# Nanobody mutations against a DUF4288 domain-containing protein

The target is a DUF4288 domain-containing protein from Alphaproteobacteria.

Target sequence: MAWYRLFACGEDFPVILDNNVEIVGFYTTRYIEAPTQGEAEALCSELLFEDEDLQPPPGDWSDLQSRIVFEEVEQVAEPVDIDDNFSFFPMDESDEEDY

Starting nanobody, numbered sequentially along the chain: QVQLVETGGGLVQPGGSLRLSCTASGFSLRDAAPRWVRQAPGKGLEWLSGISRLDGTTTYADSVKGRFTISRDNAKNTLYLQMNSLQPDDTAVYFCAAALIEESSSPSSFRASVYWGQGTQVTVSS

In silico complex, binder last:
């Protein structure tokens, strides 16, 4: 078991903003305890896909696939107590802005 | 074709119990991250409970912890929500949802599609 700090970028998340469905991206940092980096990433991704602030409304979303990319993962000695915040941004066709 | 179908809603008196069922077709619930969500009249969506795809750990919102129990039967491909000690403010449409997650190895990335059932009405009234 080890602690990991994961910096994640989410893409194509349909969420409710101002009573409308918006397709957004986000950045977030999480601390996860897991046996390996791969397991930390898998657990973190599942927690993010289940996060209530990231859920689409009821409907047919079969043609939309949300994506999580871990841009940085670092093994650390201990977690830092931070807010589990999202930095949301509108999604557009410029993929270069997501790096 | 992926489908989720909820059953078991209805009218119940305060303090009563109900068990909701959600039968999945077109995929296996053991490979998904299933959950229950509700929407009370005039309110937004409230996540209630989920089961981890990775280790089967169950989690609950504070509003239902101790009263509601999520479970699944993989042989029947069915998700359950046992609801005890129901109160009038539990009145809502209850939805089953599941995220089908796939992993990519380079770069490390995960994709998901979320599927919803039609919802089932639960009414808690004297």
């Amino acid at each position: 078991m080890a602690w990991y700090r994961l910096f994640a970028c989410g893409e194509d998340f349909p969420v409710i903003l101002d009573n409308n469905v918006e397709i957004v991206g986000f950045y977030t940092t999480r601390y996860i305890e897991a046996p390996t980096q791969g397991e930390a990433e898998a657990l973190c991704s599942e927690l993010l896909f289940e996060d209530e602030d990231l859920q689409p409304p009821p409907g047919d979303w079969s043609d939309l696939q949300s994506r999580i990319v871990f841009e940085e993962v670092e093994q650390v000695a201990e977690p830092v107590d931070i807010d589990d915040n999202f930095s949301f941004f509108p999604m557009d066709e410029s993929d270069e802005e997501d790096y | 074709q992926v489908q989720l179908v909820e059953t078991g809603g209805g009218l119940v008196q305060p303090g009563g119990s109900l068990r909701l069922s959600c039968t999945a077709s077109g995929f296996s619930l053991r490979d998904a991250a299933p959950r229950w969500v509700r929407q009370a009249p005039g309110k937004g969506l409230e996540w209630l409970s989920g089961i981890s795809r990775l280790d089967g750990t169950t989690t609950y919102a504070d509003s239902v912890k101790g009263r509601f129990t999520i479970s699944r039967d993989n042989a029947k491909n069915t998700l359950y929500l046992q609801m005890n000690s129901l109160q009038p403010d539990d009145t809502a449409v209850y939805f089953c949802a599941a995220a089908l997650i796939e992993e990519s190895s380079s770069p490390s990335s995960f994709r998901a599609s979320v599927y919803w059932g039609q919802g089932t009405q639960v009414t808690v009234s004297s």

All structures and binding effects described here are predicted by computation, and none has been measured in a laboratory.

## CDR3 and CDR2 along the target helix

The first mutant changes the binder's F to D at position 110 and V to F at position 114. Affinity is expected to stay about the same. D110 keeps the backbone hydrogen bond to target I68 and adds a hydrogen bond to S45, but loses the ring's contacts with E41, A42 and F70. Binder F114 reaches target F49 as well as P56, so a gain may offset a loss. The starting sequence remains the best design so far.

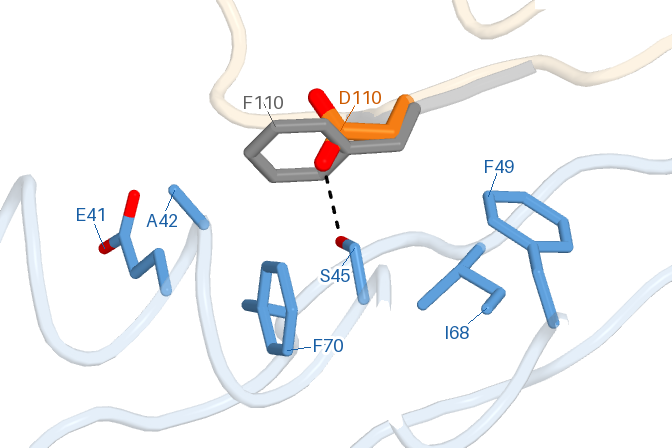
F to D at position 110, with the old side chain gray, the new one orange and target residues, including S45, F49 and F70, blue. Dashes in these pictures mark polar contacts in a single prediction; the text follows the consensus of the predictions, so the two can differ.

Combining A to T at position 99, S to V at position 109 and F to D at position 110 also leaves expected affinity about level. T99 only grazes target F49, V109 sits loosely by target V69, and D110 again bonds to target S45. The ring at 110 thus seems replaceable when the backbone bond survives. These mutations are not kept.

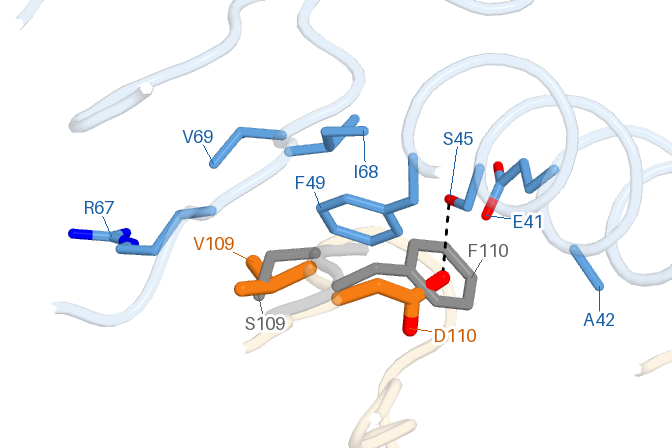
F to D at position 110 and S to V at position 109, near target S45, I68 and V69.

In CDR2, R to N at position 53 with L to K at position 54 is expected to reduce affinity sharply. Both original residues make backbone hydrogen bonds to target E46, and the leucine lies against A42, L43 and E46 on the target helix. Lysine may suit that partly nonpolar patch poorly, but the mutant cannot be placed reliably, so its contacts are unknown.

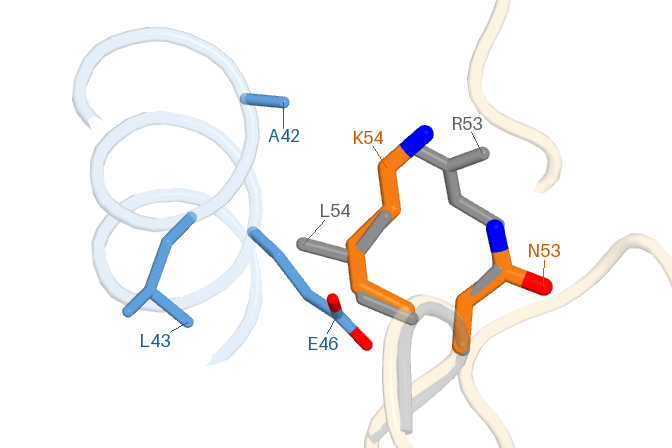
L to K at position 54 and R to N at position 53, beside target A42, L43 and E46.

The next mutant carries S to R at position 109, S to N at position 113 and Y to D at position 115. A large loss of affinity is expected. Originally, S109 rests against target V69, S113 skims target L64 and Q65, and Y115 meets target S62. No dependable complex emerges, though repulsion between the new arginine and target R67 is one possible cause.

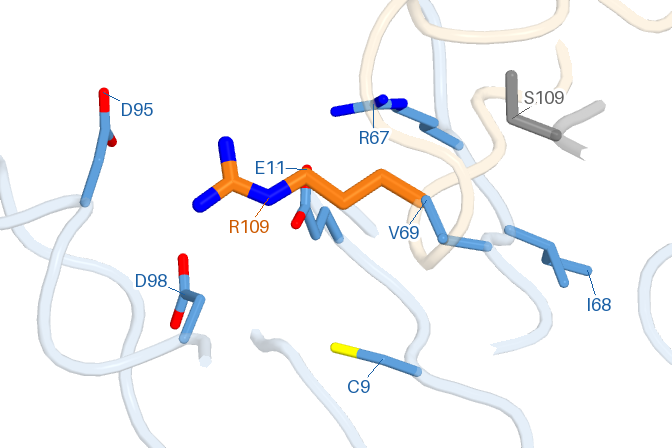
S to R at position 109, laid onto the earlier design's pose near target R67, I68 and V69.

Changing F to L at position 110 and A to W at position 112 is expected to reduce affinity greatly. The original residues pair their backbones with target I68 and S66, with the alanine's methyl group against target F49. Tryptophan may be too bulky to allow this pairing, but the binding geometry is uncertain and the leucine could contribute.

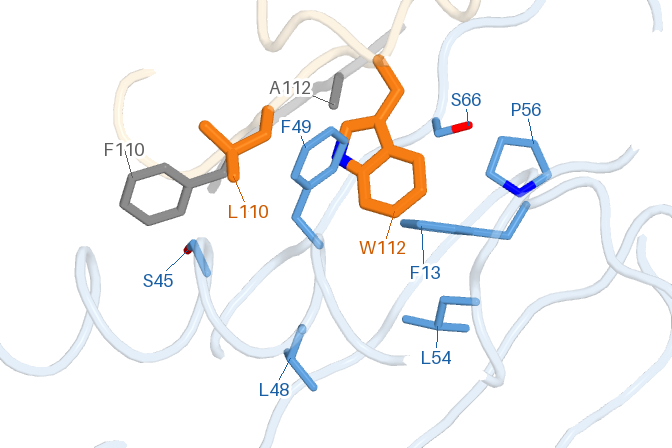
F to L at position 110 and A to W at position 112, near target S45, F49 and S66.

With A to K at position 33 and I to Y at position 101, expected affinity falls. K33 reaches target E50, which alanine only brushes, and Y101 retains isoleucine's contact with target F49. Elsewhere, binder W47 loses target E52 and binder S109 loses target V69, suggesting that the larger side chains shift the fit.

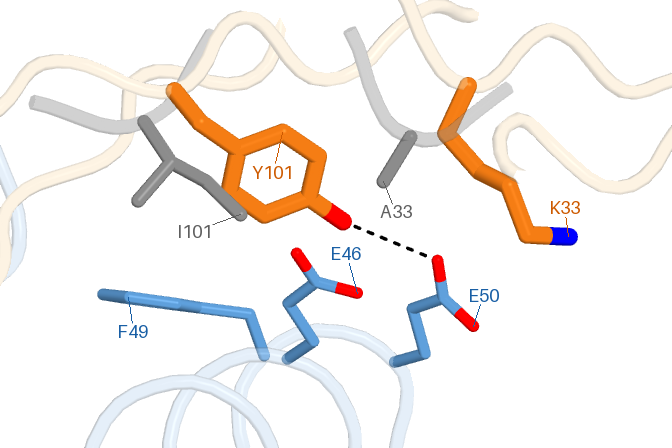
A to K at position 33 and I to Y at position 101, facing target E46, F49 and E50.

## The target strand and the surface around F49

R to W at position 111, together with V to F at position 114, is expected to enhance affinity. Binder R111 lies close to target R67, placing positive charges side by side. Tryptophan keeps the contacts with target Q65 and R67 without that repulsion. F114 adds target F49 to its contact with P56, and binder W116 gains a hydrogen bond to the P56 backbone. Either mutation could be responsible, and both enter the best design so far.

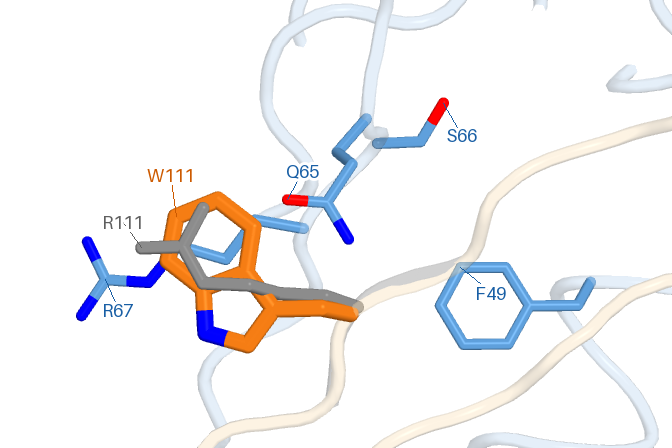
R to W at position 111, alongside target Q65, S66 and R67.

On this new background, R to E at position 35 and S to Q at position 52 are expected to reduce affinity. E35 still hydrogen-bonds to target Q55, but Q52 loses serine's bond to target E46. Binder R53 trades its backbone bond to E46 for a salt bridge. The lost bonds may matter, as may adding negative charge near an acidic helix.

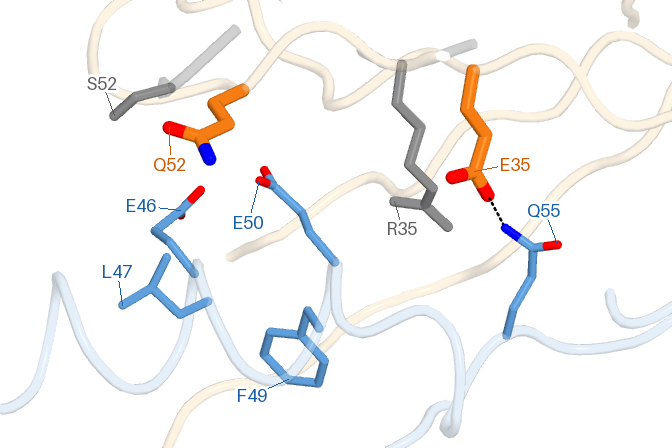
R to E at position 35 and S to Q at position 52, with target E46, E50 and Q55.

Another mutant combines S to R at position 52, A to G at position 112 and F to Y at position 114. Its expected affinity is far lower. The mutations remove the serine that bonds to target E46 and the methyl that touches target F49, and add a hydroxyl to the ring beside target P56. Burying that hydroxyl could be costly, but there is no trustworthy complex to inspect.

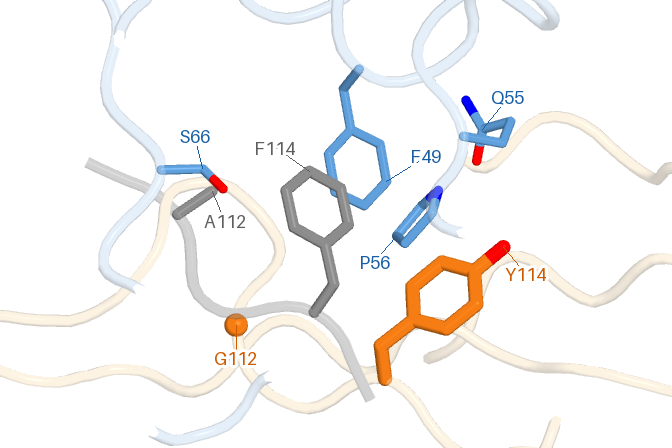
F to Y at position 114 and A to G at position 112, near target F49, P56 and S66.

R to H at position 35 plus I to K at position 101 is expected to weaken binding. H35 touches target Q55 without arginine's hydrogen bond. K101 leaves target F49 to form a hydrogen bond with S45 and a salt bridge with E46, while binder S52 and R53 lose their original hydrogen bonds to E46. The new polar contacts apparently do not repay what is displaced.

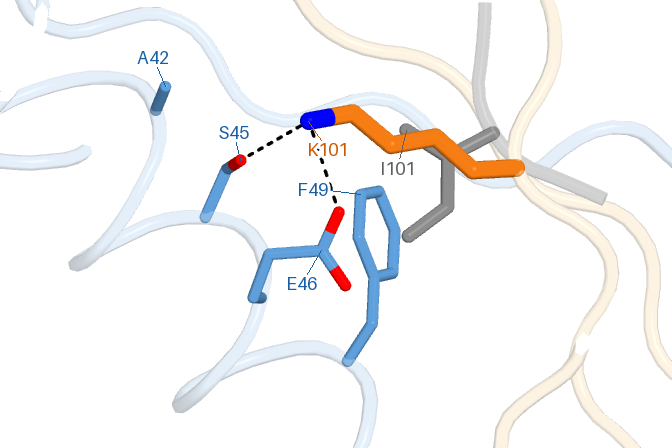
I to K at position 101, among target A42, S45, E46 and F49.

For F to P at position 110 with F to V at position 114, the prediction is a steep drop in affinity. Proline lacks both the ring that covers the target helix and a backbone NH, so it may disrupt pairing with target I68. Valine removes the ring that reaches target F49, though the starting design accommodates it. The mutant's placement is too uncertain to confirm either effect.

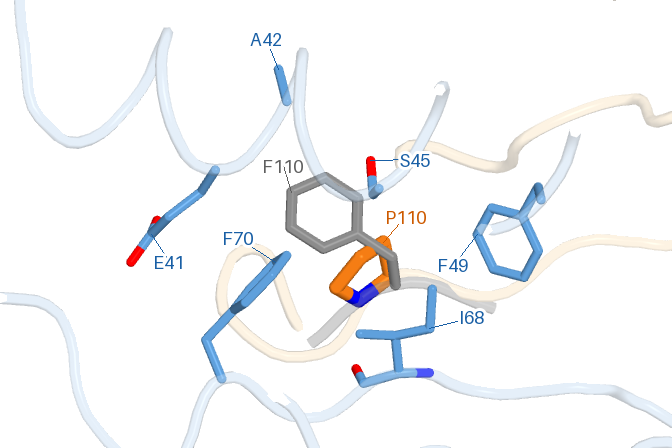
F to P at position 110, near target S45, F49, I68 and F70.

Mutating R to L at position 53 and A to T at position 112 is expected to reduce affinity. L53 still touches target E46, but its backbone bond moves to E50. T112 preserves alanine's contacts with target F49 and S66, while binder F114 loses F49 and binder L54 loses target A42. A branched residue at 112 may nudge its neighbors out of place.

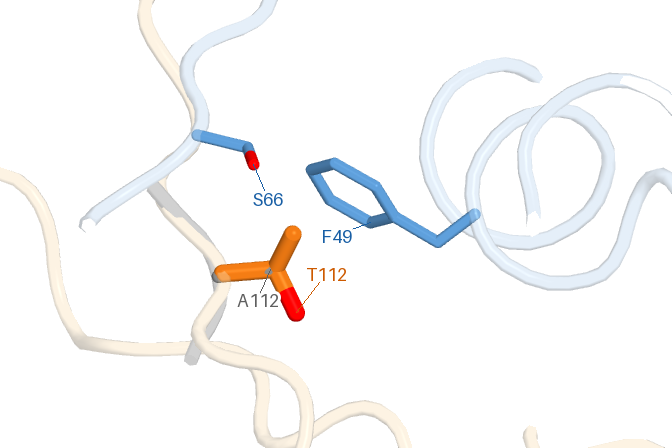
A to T at position 112, beside target F49 and S66.

A to I at position 112 with F to L at position 114 lowers expected affinity. I112 spreads across target F49, S66, R67 and I68, and L114 adds target P14. However, binder I101 and F110 both lose target F49, and binder W116 loses its bond to target P56. As with threonine, bulk at 112 may come at the expense of the surrounding fit.

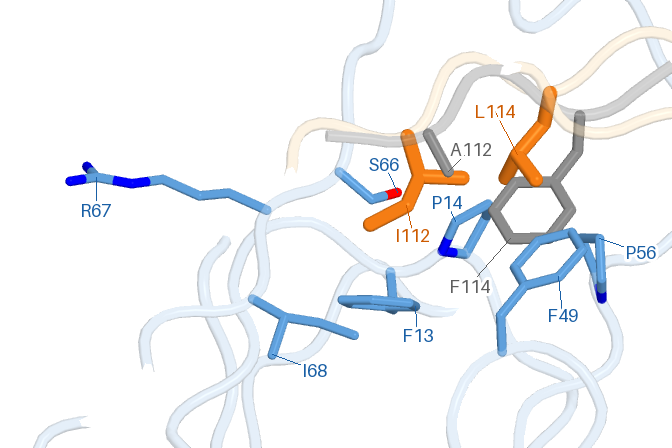
A to I at position 112 and F to L at position 114, with target P14, F49, P56 and S66.

The next mutations are S to V at position 109, A to G at position 112 and S to F at position 113. Little change in affinity is expected. V109 keeps serine's contacts with target R67 and V69, and G112 gives up target F49 but still pairs with S66. F113 exchanges a hydrogen bond to target Q65 for contact with L64 and Q65, while binder F114 gains target F13. Glycine appears tolerable here, but the mutant is not kept.

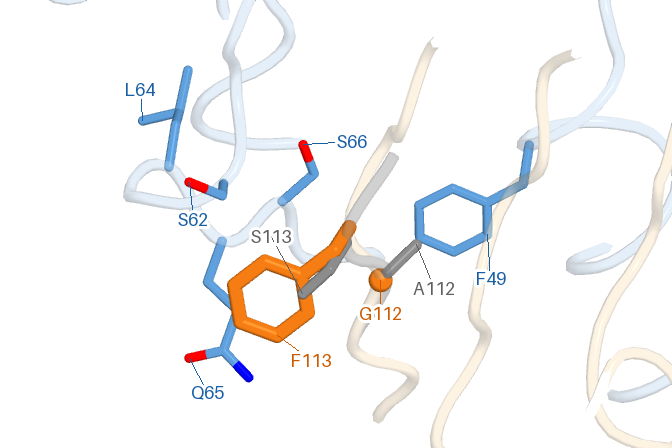
A to G at position 112 and S to F at position 113, near target F49, L64, Q65 and S66.

Together, R to Y at position 53, A to G at position 112 and F to V at position 114 are expected to reduce affinity severely. Both A112 and F114 touch target F49, and shrinking them at once may leave that surface poorly covered. Tyrosine could also disturb the backbone bond from 53 to target E46. With no reliable structure, these remain guesses.

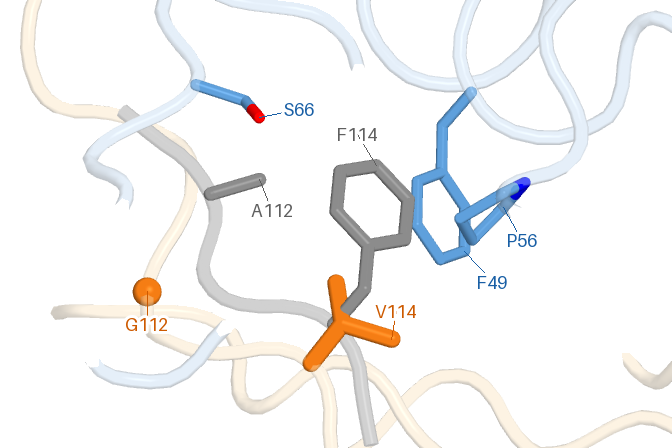
F to V at position 114 and A to G at position 112, with target F49, P56 and S66.

A mutant with R to E at position 35, I to V at position 101 and S to F at position 108 is expected to lose affinity. E35 fails to keep the hydrogen bond to target Q55, and the shorter V101 holds target F49 but no longer reaches E46. F108 leans on target E41 where serine forms a hydrogen bond. Each loss could contribute.

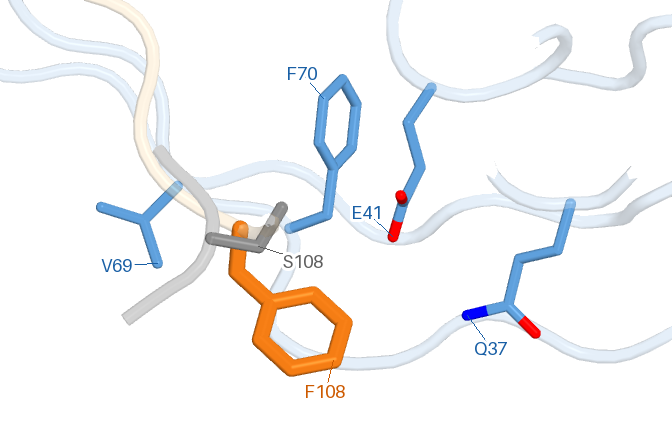
S to F at position 108, near target Q37, E41, V69 and F70.

## CDR3 between target Q65 and P56

S to R at position 52, E to I at position 102 and A to G at position 112 are jointly expected to enhance affinity. R52 loses the hydrogen bond to target E46 and I102 makes no lasting contact, so their direct contacts do not explain the result. A more positive binder may simply suit this acidic target.

G112 keeps its backbone bond to target S66, and the missing methyl may help binder F114 reach target F13 and P14. All three mutations join the best design so far. R52 and G112 also appear in the earlier Y114 mutant, which casts suspicion on that tyrosine, although position 102 differs too.

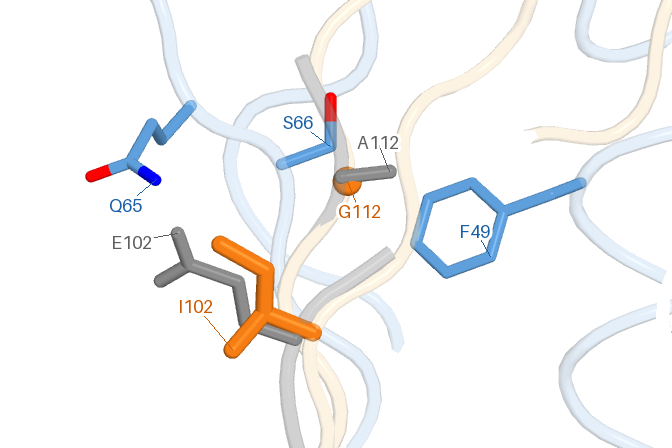
A to G at position 112 and E to I at position 102, with target F49, Q65 and S66.

Adding A to T at position 99 and S to W at position 113 raises expected affinity. Threonine settles against target F49, which alanine scarcely reaches, and tryptophan turns a glancing contact with target Q65 into a steady one. Both seem to fill loose parts of the interface, although binder W116 loses its packing against target P56. The pair is carried forward, with their separate contributions unknown.

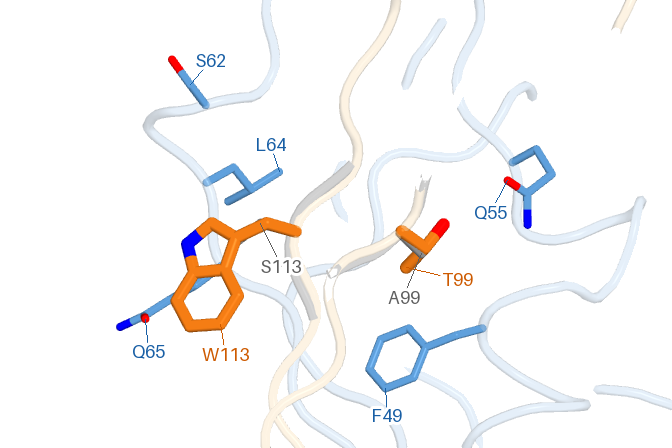
S to W at position 113 and A to T at position 99, near target F49, L64 and Q65.

T to L at position 99, W to S at position 113 and F to V at position 114 are expected to reduce affinity by a wide margin. L99 still touches target F49, but S113 only skims target Q65, and V114 keeps target P56 while losing F13 and P14. Removing the neighboring aromatic rings is a plausible cause, though the leucine is not ruled out.

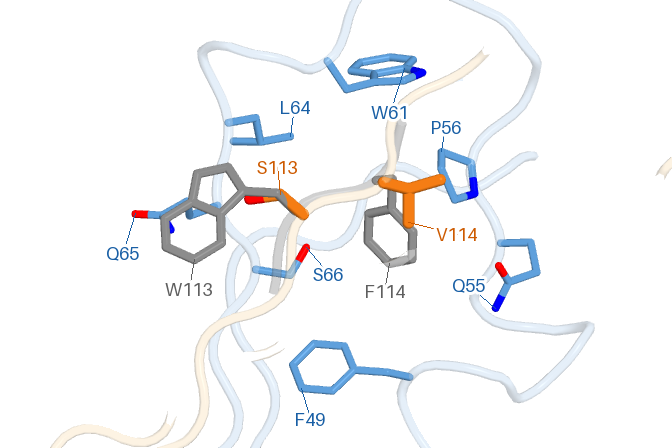
F to V at position 114 and W to S at position 113, near target F49, P56 and Q65.

## The whole interface

The best design overall carries R52, T99, I102, W111, G112, W113 and F114, and is expected to have far higher affinity than the starting nanobody.

Final sequence: QVQLVETGGGLVQPGGSLRLSCTASGFSLRDAAPRWVRQAPGKGLEWLSGIRRLDGTTTYADSVKGRFTISRDNAKNTLYLQMNSLQPDDTAVYFCAATLIIESSSPSSFWGWFYWGQGTQVTVSS

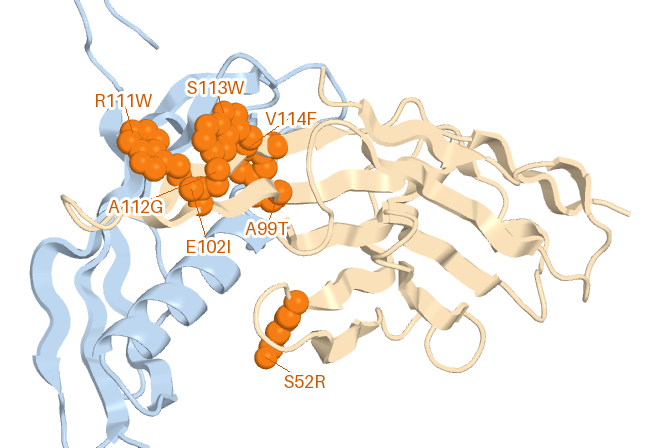
The final complex, with the target pale blue, the binder pale orange and side chains that differ from the start as orange spheres.

The predictions favor a CDR3 whose backbone pairs with target I68 and S66 through positions 110 and 112. Position 112 does best small, as glycine or alanine. Around it, aromatic side chains are favored: tryptophan at 111 against target Q65 and R67, tryptophan at 113 against Q65, and phenylalanine at 114 against F13, P14 and P56. Binder F110 covers the target helix, although aspartate is tolerated there in the combinations tried.

Elsewhere, the favored design sets binder T99 and I101 against target F49, binder R53 and L54 at target E46, and binder R35 at target Q55. Its framework residues L45, F95 and W116 gather around target P58.

The predictions disfavor mutants with larger side chains at 112, proline at 110, or replacements for F114, R35, I101 or the R53 and L54 pair. These preferences are inferred from combined mutations, and several of those show that an added salt bridge or broader packing need not raise predicted affinity when neighboring contacts are lost.